Mutating a nanobody against an HTH HARE-type domain protein

The starting design was a nanobody modelled against a mostly helical patch of an HTH HARE-type domain-containing protein from Lysobacter arseniciresistens. All structures and outcomes described here came from computation, and none from experiment.

Target sequence: MGQPPTIQQRVVDIATALVKKRPDGARFIDIELAVLKVMPDINRNTLRGALNRFGNNLPQGIIRPARGLYVTPDAWAKRDKTKPVPWRVDRQREK

Starting nanobody: DVQLQASGGGSVQAGGSLRLSCVASQNVVRDYFMGWYRQVPGSQRERVALIFGSVTYYAGSVEGRFTISRDNAKNSIYLQMNNLKPEDSAVYYCRAQDDDEYWGQGTQVTVSS

Predicted complex (target, then binder):
Amino acid sequence: MGQPPTIQQRVVDIATALVKKRPDGARFIDIELAVLKVMPDINRNTLRGALNRFGNNLPQGIIRPARGLYVTPDAWAKRDKTKPVPWRVDRQREK
Amino acid sequence: DVQLQASGGGSVQAGGSLRLSCVASQNVVRDYFMGWYRQVPGSQRERVALIFGSVTYYAGSVEGRFTISRDNAKNSIYLQMNNLKPEDSAVYYCRAQDDDEYWGQGTQVTVSS
């Protein structure tokens, strides 16, 4: 049996799960919020370091086609190319 | 709409065990933030356990005694509660969250000393 997952691996696992479930991918802030939802007691510097390492060493199956946007290659290929990058959030979430 | 049905509560003596189940009406357990919360009368609901992806979280008061798990094929989550204490007595609720949140009806757990 392997060692318990590190904080880094847990962050990677959360980020990967989030990106893979979203057809439009996930932004950096969405990943950060998902991690905080699962691990609310994580040290903030530790979280930022882990997110930076995630962004600099993307796991297989995740790409970054634009700043702050993480998607699967399949989702990127299937995107609606007539629309702007899908994570531009000035959309009506509330606007 | 997602409907959640929690079950498995009951009365046990301190030191006993119970297993709660929560069945969702839609295939959401794999992809949503799923969790268990509890509430005693006069208090706010408190988070007991949460699962997302392969990662779990537990409140400090239950860590080591409670285990959340998931069965995607049955669209269900579970809470295994071991070494129960009177302070664990509460109504337990399951929750599914993505952009919106959905709550199940509660199931009562009563632990007598």

Residues are numbered sequentially along each chain, without an antibody numbering scheme. The nanobody's CDR2 covered a largely nonpolar surface: F52 lay against target I14, A17, L18, K21 and V38, with L50, V55 and Y57 also reaching V38, and S54 hydrogen-bonded to target D13. From CDR1, D31 touched target K21 and F33 met target A34, K37 and V38. From CDR3, Q97 rested on target K37 and D98 formed a salt bridge with target K21. Framework R47 hydrogen-bonded to the backbone of target K37. Each mutant was made from the best design so far, called the template, and compared with it.

The Y57R/Q97Y mutant's predicted engagement with the target faded sharply. In the template, Y57 lay on target V38 and P40, and Q97 on target K37. The mutant could not be placed reliably, so its contacts were unknown. Trading a ring for a positive charge beside nonpolar residues may have been costly, but the two mutations could not be separated.

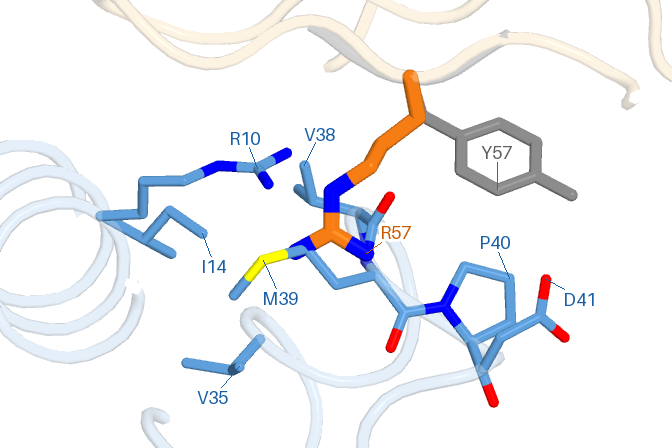
Y57R overlaid on the template's pose near target V38 and P40, with the old side chain gray, the new one orange and target residues blue. These views use one predicted model apiece and draw its polar contacts as dashes; the text counts only contacts that most of the models share.

Q97D was predicted to be roughly neutral for affinity. The aspartate formed a salt bridge with target K37 but lacked the glutamine's packing against it. A gain in charge pairing may have been offset by the shorter side chain, and the template stayed as it was.

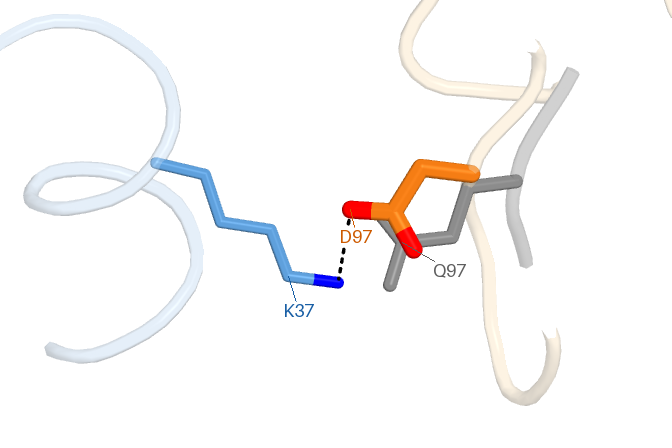
Q97D beside target K37.

Benchmarked against the template, F52Y ranked far lower for predicted binding. F52 had sat among target I14, A17, L18, K21 and V38, and the tyrosine version gave no dependable complex. The only addition was a hydroxyl, which suggests that this site had little room for extra atoms, especially polar ones.

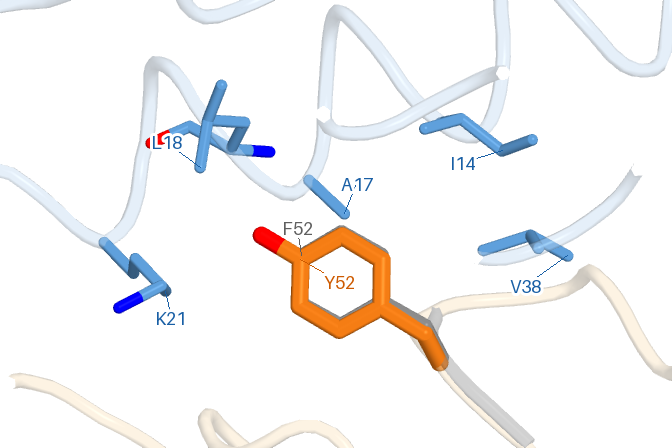
F52Y overlaid on the template's pose among target I14, A17, L18, K21 and V38.

Q97W left the binder likely much looser than the template. The glutamine's contact with target K37 gave way to no trustworthy arrangement. An indole ring can lie along a lysine, but here it may have been too bulky, and it offered no opposite charge.

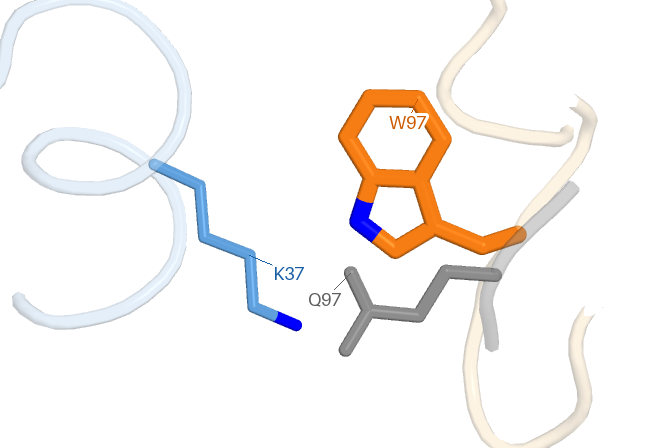
Q97W beside target K37.

Carrying Y57L, the binder formed a weaker predicted interaction than the template. Y57 had covered target V38 and P40 in the CDR2 contact area, whereas the leucine mutant's position was uncertain. Leucine is nonpolar too, so the loss hinted that a broad, flat ring mattered, as such rings often stack well on proline.

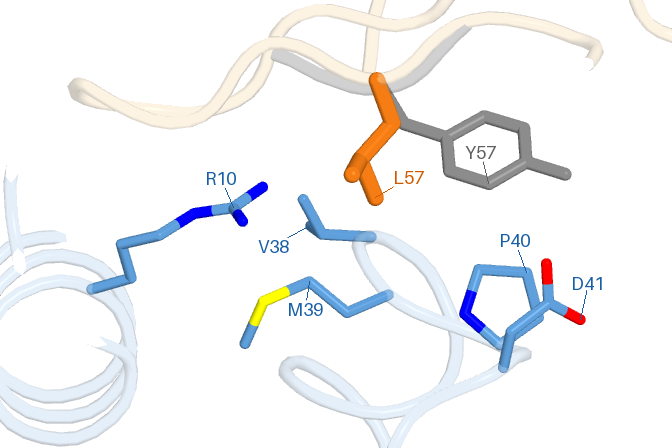
Y57L overlaid on the template's pose near target V38 and P40.

With D31P/L50M/Y57I, modelled engagement dropped steeply. The original residues had touched target K21, V38, and V38 with P40, respectively, and no reliable complex replaced them. The mutant again lacked the ring at binder position 57, but proline could also have constrained CDR1, and methionine altered the shape presented to target V38.

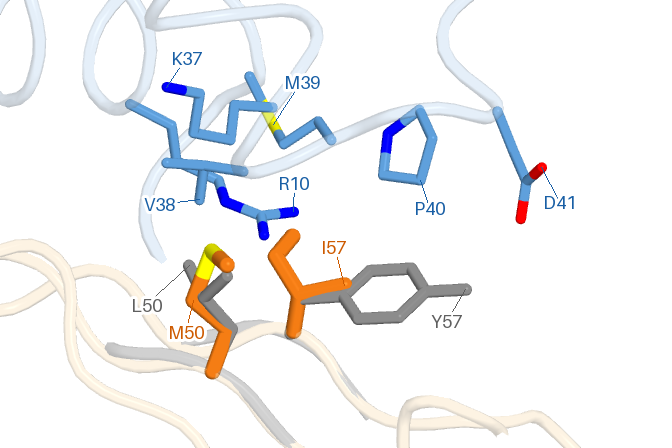
Y57I and L50M overlaid on the template's pose near target V38 and P40.

F33E was classed as strongly affinity-reducing in the prediction. F33 had spanned target A34, K37 and V38, and the mutant found no convincing placement. Although glutamate might have paired with the lysine, it probably could not replace the ring's coverage of the alanine and valine.

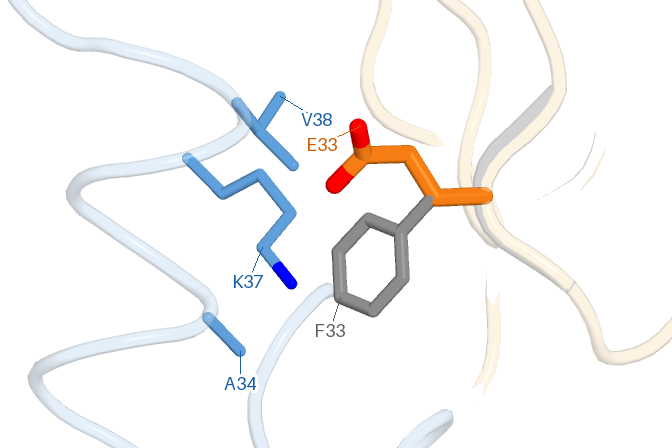
F33E overlaid on the template's pose by target A34, K37 and V38.

D31E/L50Y/V55Q ranked far below the template for computed binding. D31 had touched target K21, L50 had met target V38, and V55 had nestled against target R10, I14 and V38. The new contacts were unresolved. Crowding by tyrosine or a polar amide on the nonpolar patch were both plausible causes, and neither was isolated.

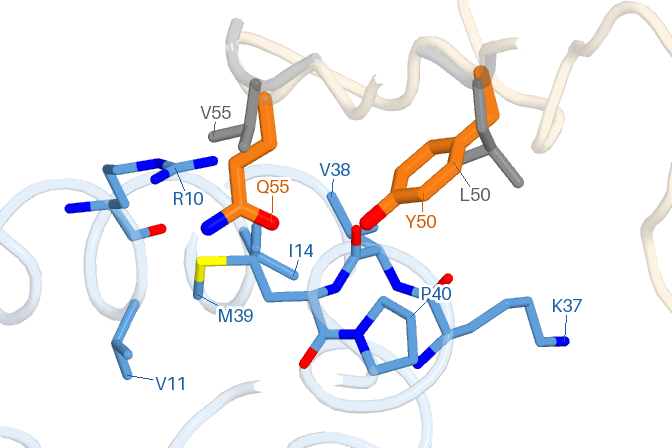
V55Q and L50Y overlaid on the template's pose near target R10, I14 and V38.

F33L likely bound much more loosely than the template. Leucine kept the nonpolar character facing target A34, K37 and V38, yet the mutant still had no well-defined binding position. Taken with F33E, this suggested that the site depended on phenylalanine's size and flat shape as well as its hydrophobicity.

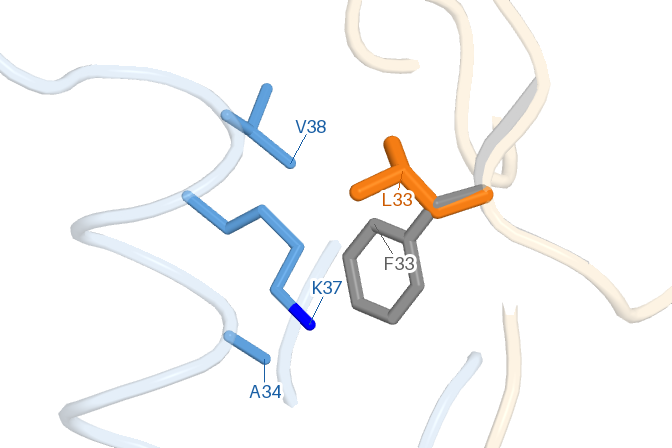
F33L overlaid on the template's pose by target A34, K37 and V38.

Carrying D31G/F33P/Y57F, the binder made a far weaker modelled interaction. The mutations affected residues touching target K21, the A34/K37/V38 patch and P40, and no credible complex emerged. Losing F33 had already been damaging twice, so this mutant said little about whether phenylalanine could serve at binder position 57.

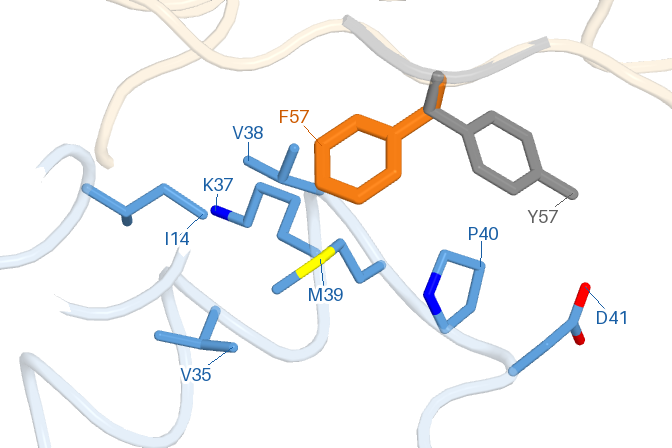
Y57F overlaid on the template's pose near target V38 and P40.

The D31E/D98V mutant's expected engagement fell a long way. Both aspartates had met target K21, D98 through a salt bridge, and the mutant could not be positioned with confidence. Valine cannot form that bridge, which offers an explanation, although the longer acid at binder position 31 may have contributed.

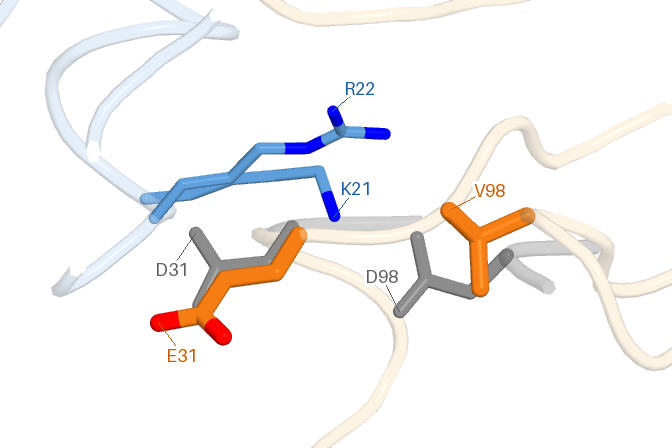
D98V and D31E overlaid on the template's pose near target K21 and R22.

F52W/V55I/D98N was predicted to reduce affinity severely. It enlarged two side chains that had lain on target I14 and V38, and removed the charge paired with target K21. With no reliable structure, the cause stayed open, though the result fitted the earlier losses involving binder positions 52 and 98.

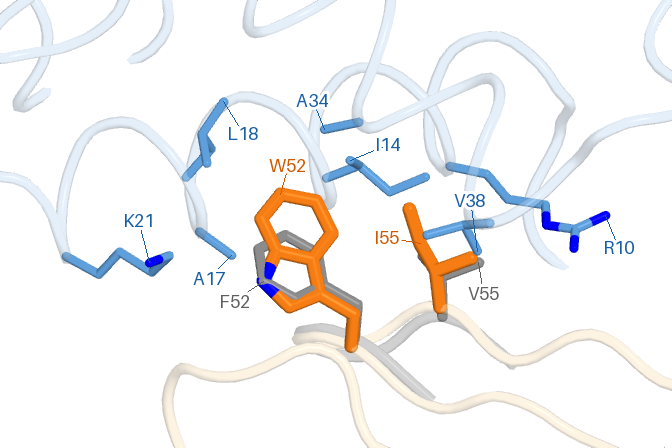
F52W and V55I overlaid on the template's pose near target I14, L18 and V38.

Against the template, Q97E ranked higher for predicted binding. Glutamate kept the packing on target K37 and added a salt bridge to it. Glutamine had supplied only the packing and aspartate only the bridge, so the gain probably came from combining length with negative charge. This mutant became the template.

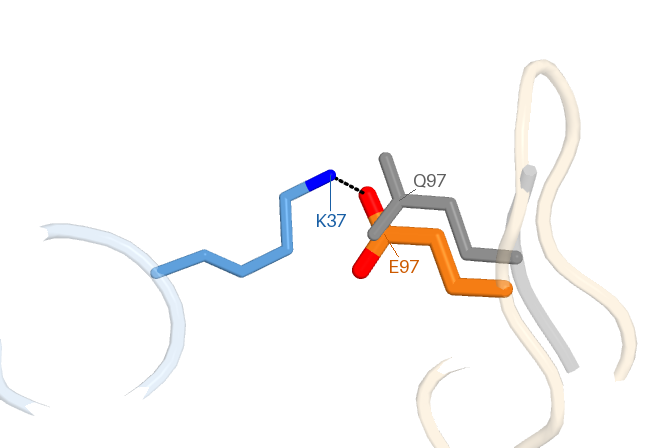
Q97E beside target K37.

S54Y gave a binder likely looser than the new template. By now S54 only grazed target D13, and the tyrosine made no consistent contact with the target. So little was lost directly that the contacts did not explain the decline.

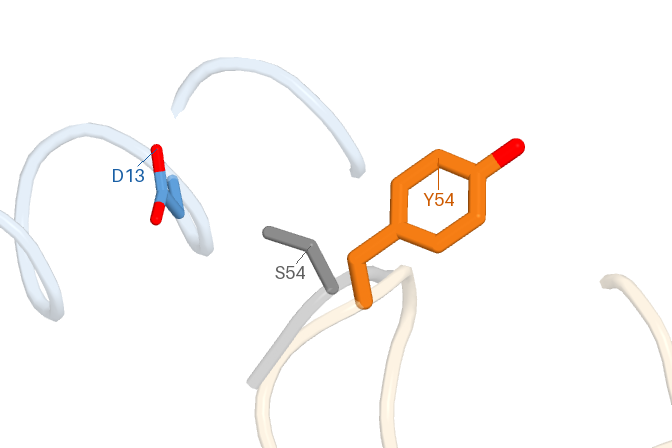
S54Y near target D13.

Carrying L50I/Y57W/E97D, the binder formed a stronger predicted interaction and became the template. Y57 had by then touched only target V38, whereas W57 spread over target V38, M39, P40 and D41 and hydrogen-bonded to D41. I50 still met target V38, and binder F52 regained contact there. D97 kept the salt bridge to target K37 but lost the packing, while binder R47 lost its hydrogen bonds to the backbone of target K37 and V38. The wider ring was a plausible source of the gain, but this mutant alone could not establish that.

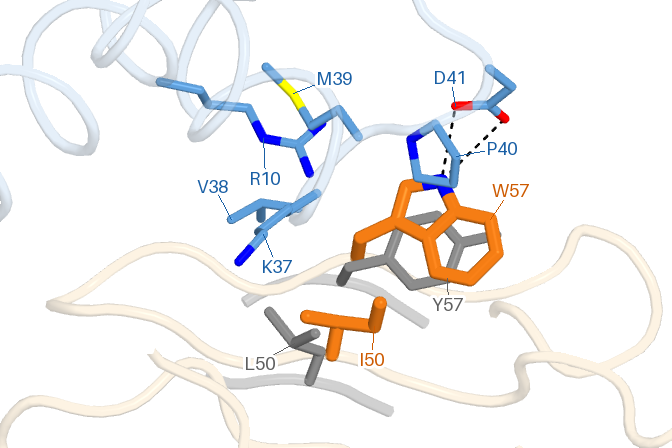
Y57W and L50I near target V38, M39, P40 and D41.

With I50L/D97E, predicted engagement intensified, and the mutant became the template. L50 met target V38, E97 again both packed on and paired with target K37, and binder R47 recovered both backbone hydrogen bonds. W57 gave up its contacts with target D41, which were evidently dispensable. The two reversions could not be credited separately. However, this mutant differed from the Q97E design only by Y57W, so the two successive gains supported tryptophan in its own right.

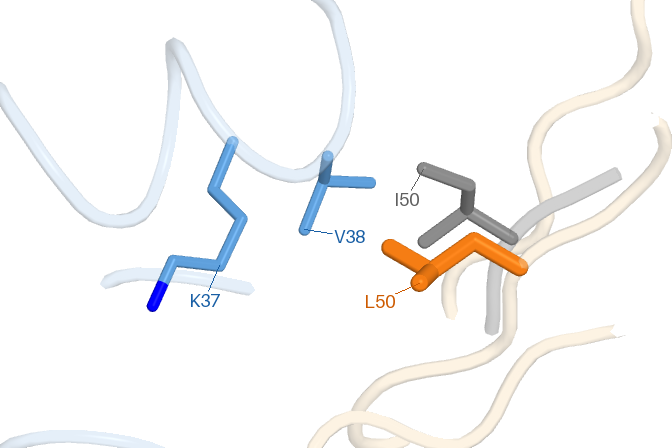
I50L beside target K37 and V38.

The best design overall was therefore Y57W/Q97E, with a confidently modelled interface and predicted binding far better than that of the start.

Final nanobody: DVQLQASGGGSVQAGGSLRLSCVASQNVVRDYFMGWYRQVPGSQRERVALIFGSVTWYAGSVEGRFTISRDNAKNSIYLQMNNLKPEDSAVYYCRAEDDDEYWGQGTQVTVSS

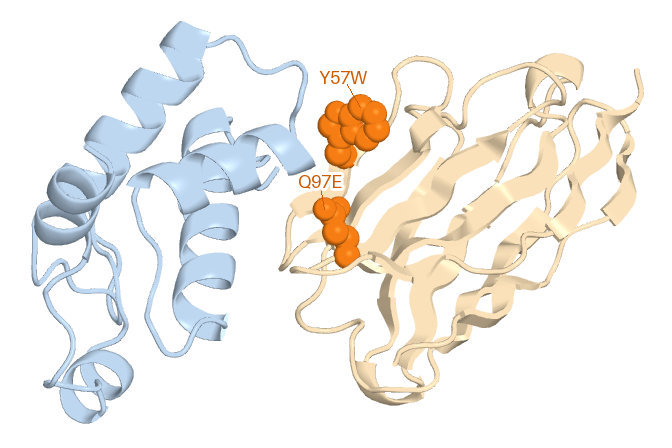
The final complex, with the target pale blue, the binder pale orange and the side chains at Y57W and Q97E as orange spheres.

Against this target, the predictions favored a closely fitted nonpolar core with acids pairing to the lysines beside it. The core took phenylalanine at binder position 33, over target A34, K37 and V38, and at position 52, over target I14, A17, L18 and K21. Binder position 57 preferred a broad ring, with tryptophan the best tested, on target V38 and P40. Binder L50 and V55 supplied compact nonpolar packing, though neither was varied alone. For target K37, the favored partner was glutamate at binder position 97, long enough to both pack and pair, with binder R47 holding the nearby target backbone. Target K21 was met by binder D98 and D31, which were also changed only in combinations.

The predictions disfavored leucine in place of the rings at binder positions 33 and 57, an acid at 33, an added hydroxyl at 52, and bulky aromatics at 54 and 97. Both mutants that removed the charge at 98 also fared poorly, so that salt bridge appeared worth keeping.